Student: The target is a response regulatory domain-containing protein from Burkholderiales.

Target sequence: MDKSTLPGAEPALDPYWLNATTGGVGVDAPEPDHQGASPSQRQAQVLLVEDNHINQVVALEFLALMGVHARLAKNGLEALVACAEAAPDLVLMDIQMPGMDGLECARRLRAQQREGKLPPFPILALTAHALDADVAASLDAGMDEHLTKPLDFVALRTRLQRWLKLPPAN

Starting minibinder: GVEEEFDAALAYQYRLFREFRRVLESGSPSQARDLAAVSQLFRANHVRLLILYRERQRERRRRGGPQ

Folding the sequences together gives this model.
Amino acid sequence: MDKSTLPGAEPALDPYWLNATTGGVGVDAPEPDHQGASPSQRQAQVLLVEDNHINQVVALEFLALMGVHARLAKNGLEALVACAEAAPDLVLMDIQMPGMDGLECARRLRAQQREGKLPPFPILALTAHALDADVAASLDAGMDEHLTKPLDFVALRTRLQRWLKLPPAN
Amino acid sequence: GVEEEFDAALAYQYRLFREFRRVLESGSPSQARDLAAVSQLFRANHVRLLILYRERQRERRRRGGPQ
């Protein structure tokens, strides 16, 4: 049983203060220190497919901390449109979404890849639990790996490093 | 109320995000341990936020509010 102590810390700061005082330094800080940056410094592009607002915020913040540019699709249909507009380097796909679920979305993306309409980017499943049936279903839909929710920063970074070149963490 | 609890948990989430950044940018020999500790707190608050978000959405539906 996990006895994590929540929330021990007082809210010391207004959330508005965080946005106002970080100015462009936050998760979206601009960057380059060089005008002559080589093309190989292209920032990794991830599509996050997630319908829950809290999960969206956490995943986007973690990706920004890793130096990854993220786009958000709130459901499977938005994900299909987003991939057609610009293919990502990797897709993080929540399986359990209303409407078109992540399994069906993955099947459609894989079909388009087999037809040569999309490049063969990896698709990582996001699941509430890693039951054998959930793992089997994601593999049958053509997903490459799975991660359990709620996302853990270290686990997410480790899995993304298998597929993407991420900036050094320190 | 649930709105106030949600707002407080969200503010704490952003404070934990700043701690993540601070630890990642540190050159401290304890960085790995500190990341694990912050990650544990972050994950616990994430669960709390999911619960409060669900409760807030139910409360808003019952009130028939504009949002």

Tutor: Every structure and outcome here is computed rather than measured, with each effect judged by comparing predicted interfaces.

Student: The first trial changes the binder from F to L at position 20. What happens?

Tutor: It is a large predicted gain, and this becomes the working design. From the binder's first helix, leucine meets the same hydrophobic target residues as phenylalanine: F62, L65 and F153. The pose shifts, and binder R43 gains a hydrogen bond to the target's P150 backbone and a contact with its D152. The smaller side chain may let the binder settle more snugly.

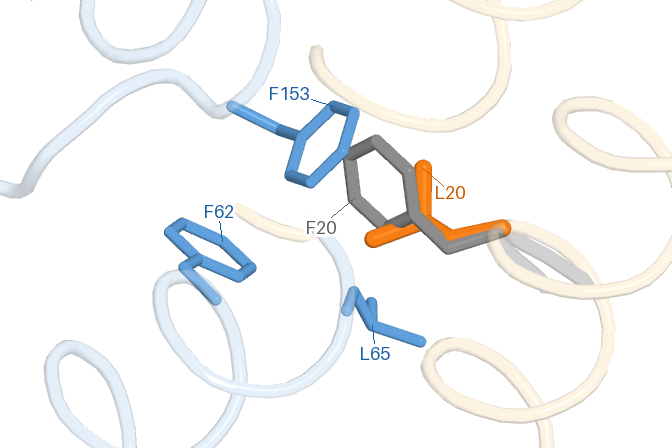
F to L at position 20 beside target F62, L65 and F153, with the old binder overlaid on the new pose (old side chain gray, new orange, target residues blue). Here and below, any dashes link polar atoms that lie close in one sampled model; the discussion ignores those that don't recur across predictions.

Student: What about L to F at position 50?

Tutor: That ranks far worse, so leucine stays. On the second helix, it rests against target I54, whereas phenylalanine leaves the binder without a reliable placement. The ring may be too bulky here.

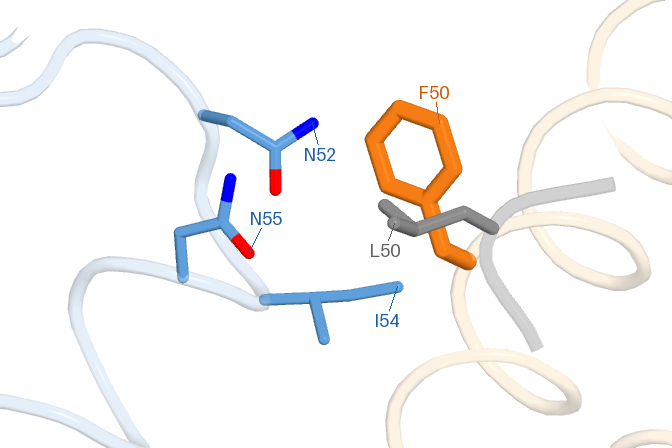
L to F at position 50, with target N52, I54 and N55.

Student: And R to E at position 43?

Tutor: The substitution is computed to be strongly unfavorable. This second-helix arginine hydrogen-bonds to the target's P150 backbone and lies against its L151 and D152. With glutamate, no dependable pose emerges. It cannot donate that bond, and its negative charge probably sits badly near D152.

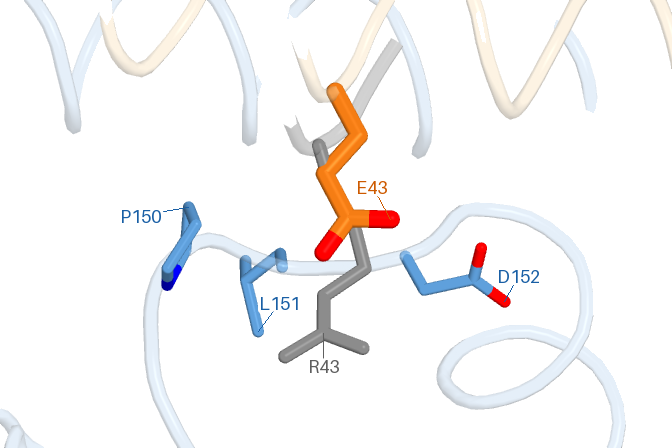
R to E at position 43, with target P150, L151 and D152.

Student: How does Q to W at position 13 fare?

Tutor: It is a large predicted loss. Glutamine, on the first helix, only grazes target W17 and V58, and tryptophan makes the whole placement uncertain. There may be no room for so large a ring.

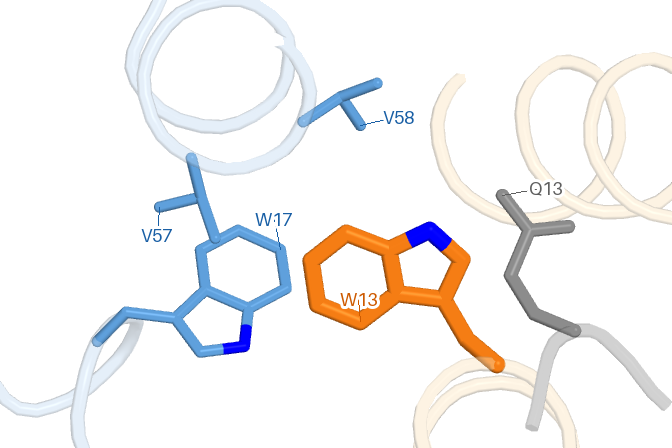
Q to W at position 13, with target W17, V57 and V58.

Student: What does H to M at position 46 do?

Tutor: It ranks far worse. The second-helix histidine hydrogen-bonds to target N55 and nestles against V58 and P150. Methionine is a poor hydrogen-bonding partner, which may be why no trustworthy pose is found.

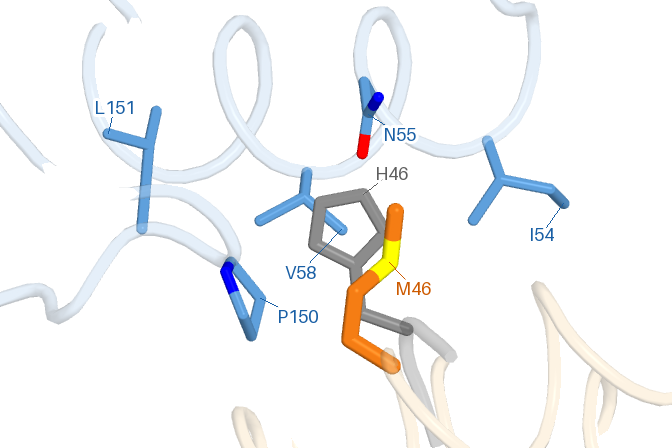
H to M at position 46, with target I54, N55, V58 and P150.

Student: And F to L at position 17?

Tutor: This is computed to be very unfavorable. Phenylalanine reaches from the first helix to target W17, E61 and L65, while leucine keeps only E61. The binder shifts, and its L49 loses target I54. The broad ring seems necessary to span this surface.

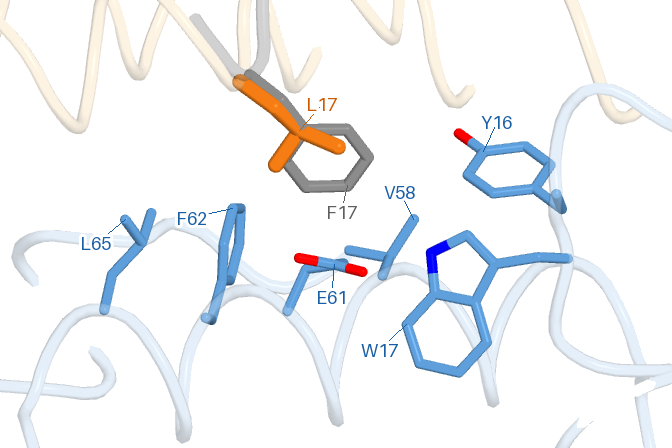
F to L at position 17, with target W17, E61, F62 and L65.

Student: What comes of Y to D at position 53?

Tutor: A predicted gain, which joins L20 in the working design. Both side chains touch target I54 from the second helix, so although the pose shifts, the contacts don't explain the improvement. A charged group may suit a position that is perhaps partly exposed to water.

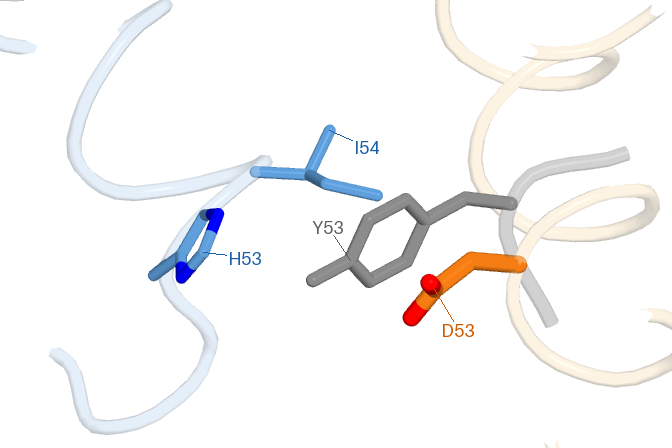
Y to D at position 53, with target H53 and I54.

Student: How about A to R at position 8?

Tutor: The ranking is about level, and alanine stays. Neither residue at this first-helix position keeps a consistent contact with the target. The pose moves and binder R43 loses target D152, at no evident cost.

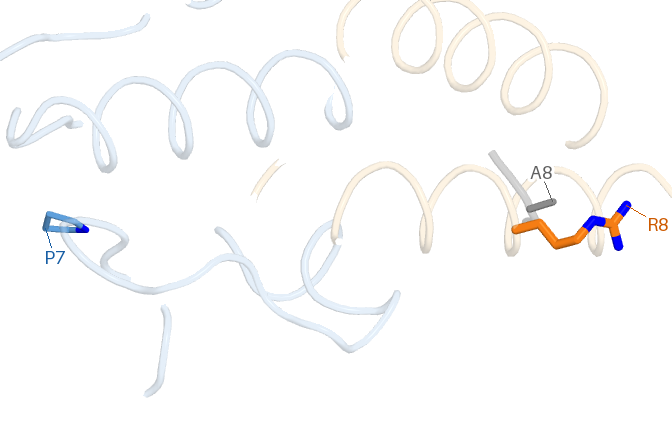
A to R at position 8, with target P7.

Student: And D to I at position 53?

Tutor: It brings a large predicted loss. Isoleucine touches target I54 just as aspartate does, so a hydrophobic neighbor is no guarantee that a hydrophobic residue will help. Taken with the tyrosine result, this suggests a preference for polarity or negative charge.

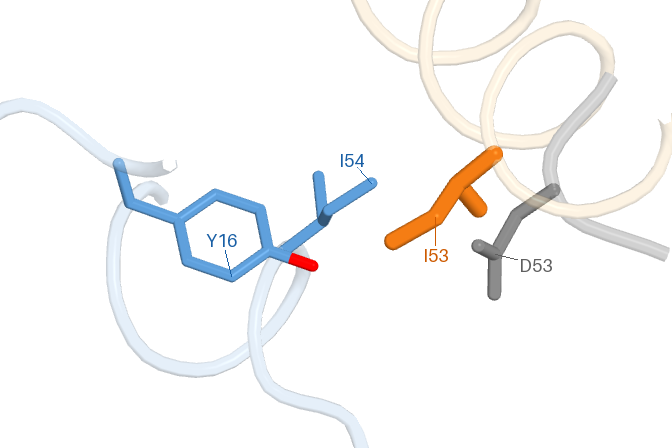
D to I at position 53, with target Y16 and I54.

Student: What does H to M at position 46 do now that the binder carries D53?

Tutor: It again ranks far worse, this time with an interpretable pose. Methionine still touches target N55, V58 and P150 and adds I54, but the hydrogen bond to N55 disappears, and binder L49 loses target I54. The added nonpolar contact apparently cannot make up for those losses.

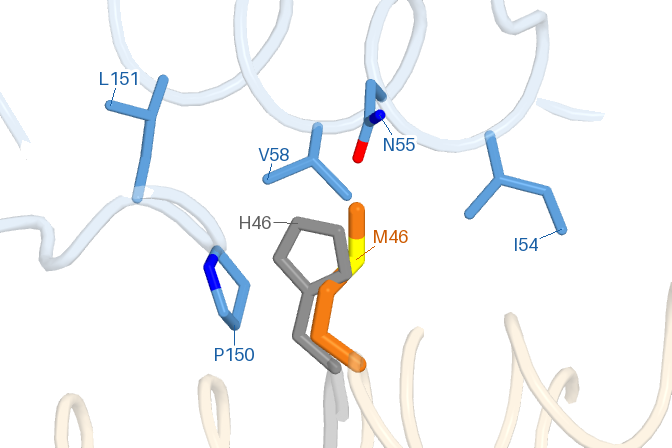
H to M at position 46, with target N55, V58, P150 and L151.

Student: What about F to I at position 42?

Tutor: It is computed to be favorable and enters the working design. On the second helix, phenylalanine contacts target V58 and F62, while isoleucine keeps only F62. Binder R43 also stops leaning on target P150. Lost contacts don't account for a gain, though a smaller hydrophobic residue may fit with less crowding.

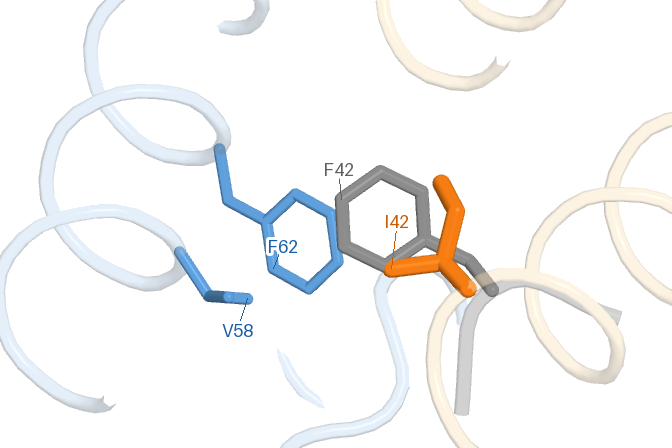
F to I at position 42, with target V58 and F62.

Student: How does L to Y at position 20 turn out?

Tutor: As a large predicted loss. Tyrosine retains target L65 but gives up F62 and F153. Binder L24 also loses target F153, and binder R43 loses target L151 and D152. A bulky ring with a polar hydroxyl probably fits this hydrophobic patch poorly.

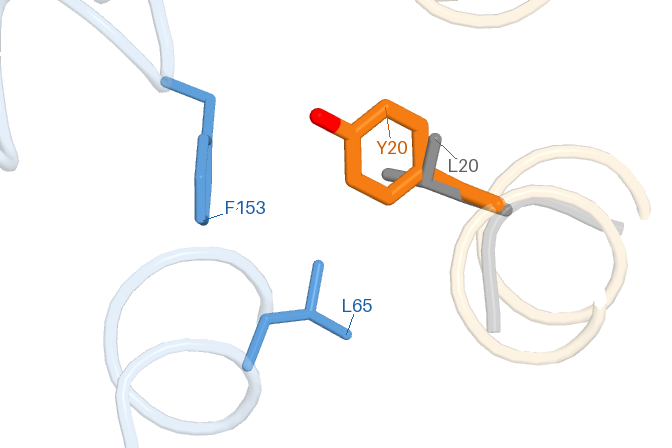
L to Y at position 20 near target L65 and F153, with the old binder overlaid on the new pose.

Student: And L to F at position 20, restoring the starting residue?

Tutor: That ranks worse, so leucine remains. Phenylalanine touches target L65 and F153 but misses F62. In the shifted pose, binder L24 loses target F153, binder S39 loses its hydrogen bond to that residue's backbone, and binder R43 trades target L151 for P150. Even without a hydroxyl, the ring appears too large.

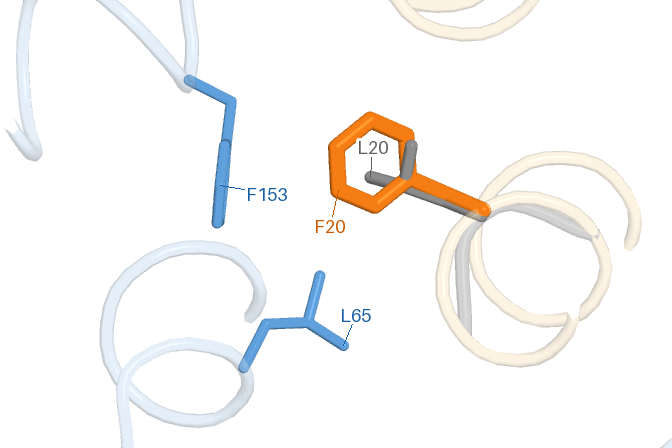
L to F at position 20 near target L65 and F153, with the old binder overlaid on the new pose.

Student: What happens with A to L at position 36?

Tutor: There is no clear predicted change, so alanine stays. From the second helix it only brushes target V154, whereas leucine makes fuller contact, and binder R43 exchanges target L151 for P150. Covering V154 seems to add little.

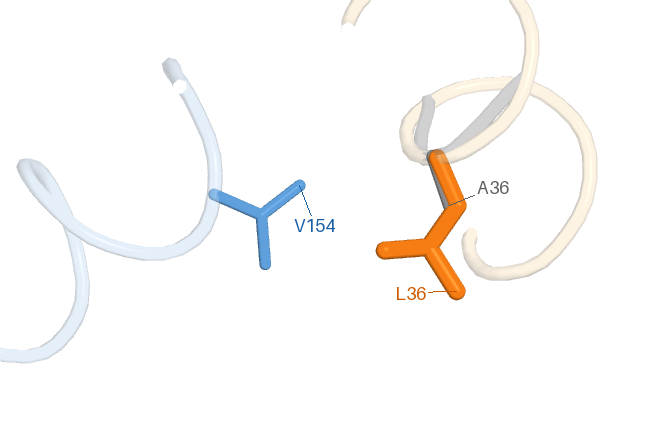
A to L at position 36 near target V154, with the old binder overlaid on the new pose.

Student: And A to V at position 36?

Tutor: It ranks about the same and is not kept. Like alanine, valine scarcely reaches target V154. Binder R43 makes the same exchange, and binder S39 loses its hydrogen bonds to target D152 and F153, which suggests those bonds are dispensable.

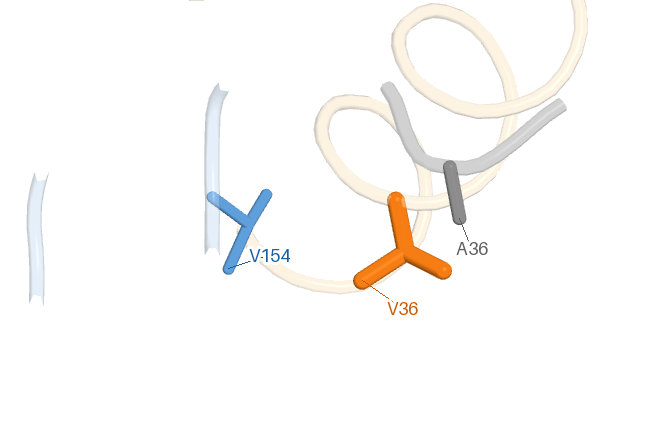
A to V at position 36, with target V154.

Student: What about D to E at position 53?

Tutor: The substitution is computed to be roughly neutral, and aspartate stays. Both acids lie against target I54, consistent with charge or polarity mattering more than length.

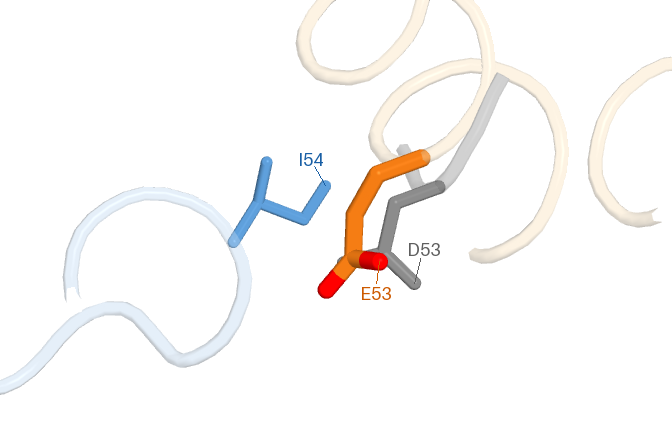
D to E at position 53, with target I54.

Student: How does H to L at position 46 fare?

Tutor: It is a predicted loss. Leucine keeps target V58 and P150 and picks up I54, but neither touches nor hydrogen-bonds to N55. As with methionine, the missing polar interaction is the likely cause.

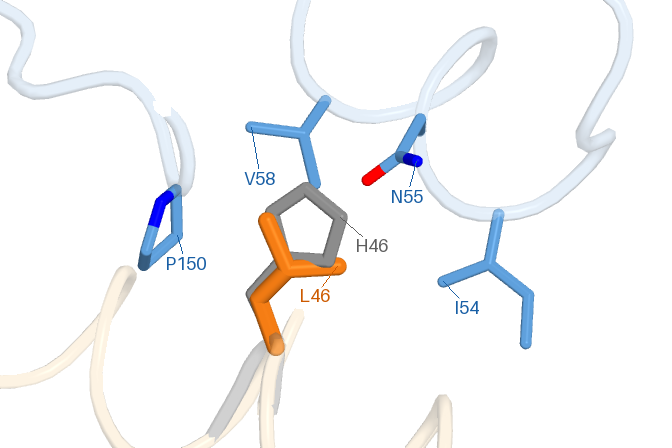
H to L at position 46 near target I54, N55, V58 and P150, with the old binder overlaid on the new pose.

Student: And L to S at position 50?

Tutor: The ranking hardly moves, and leucine is retained. Serine makes only glancing contact with target I54, so leucine's closer fit seems to contribute little. Given the earlier phenylalanine trial, this position appears to tolerate shrinking better than added bulk.

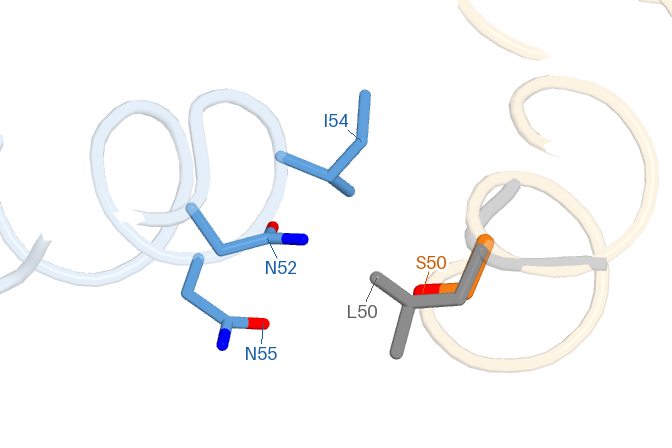
L to S at position 50, with target N52, I54 and N55.

Student: Which design ranks best overall?

Tutor: The one combining F to L at position 20, Y to D at position 53 and F to I at position 42. It ranks far better than the start, and its interface is predicted with confidence.

Final sequence: GVEEEFDAALAYQYRLFRELRRVLESGSPSQARDLAAVSQLIRANHVRLLILDRERQRERRRRGGPQ

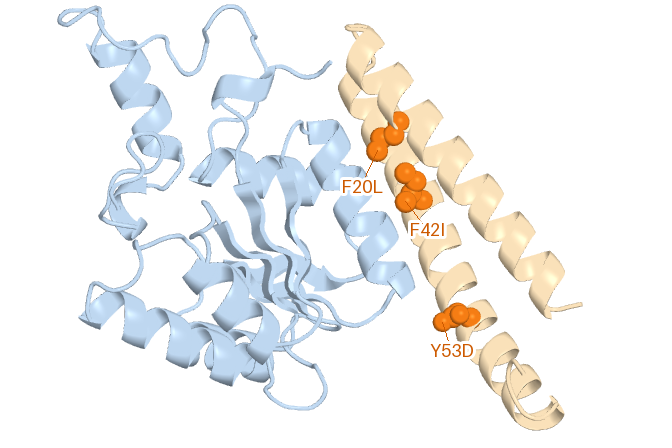
The final complex, with the target pale blue, the binder pale orange and side chains that differ from the start as orange spheres.

Student: So what does this target want from a binder?

Tutor: Against the target's hydrophobic patch of F62, L65 and F153, the predictions favor medium-sized aliphatic side chains: leucine at binder position 20 and isoleucine at 42. At nearby position 17, however, they prefer phenylalanine to leucine, so the best size depends on the position.

They also favor specific polar partners, with binder H46 hydrogen-bonding to target N55, and binder R43 to the target's P150 backbone beside D152. At binder position 53, either acidic residue does well. Positions 8 and 36 are indifferent to the substitutions tried, and 50 accepts serine.

For predicted binding, the things to avoid in the binder are aromatic rings at 13, 20, 42 and 50, a nonpolar replacement at 46, charge reversal at 43, and isoleucine or tyrosine at 53.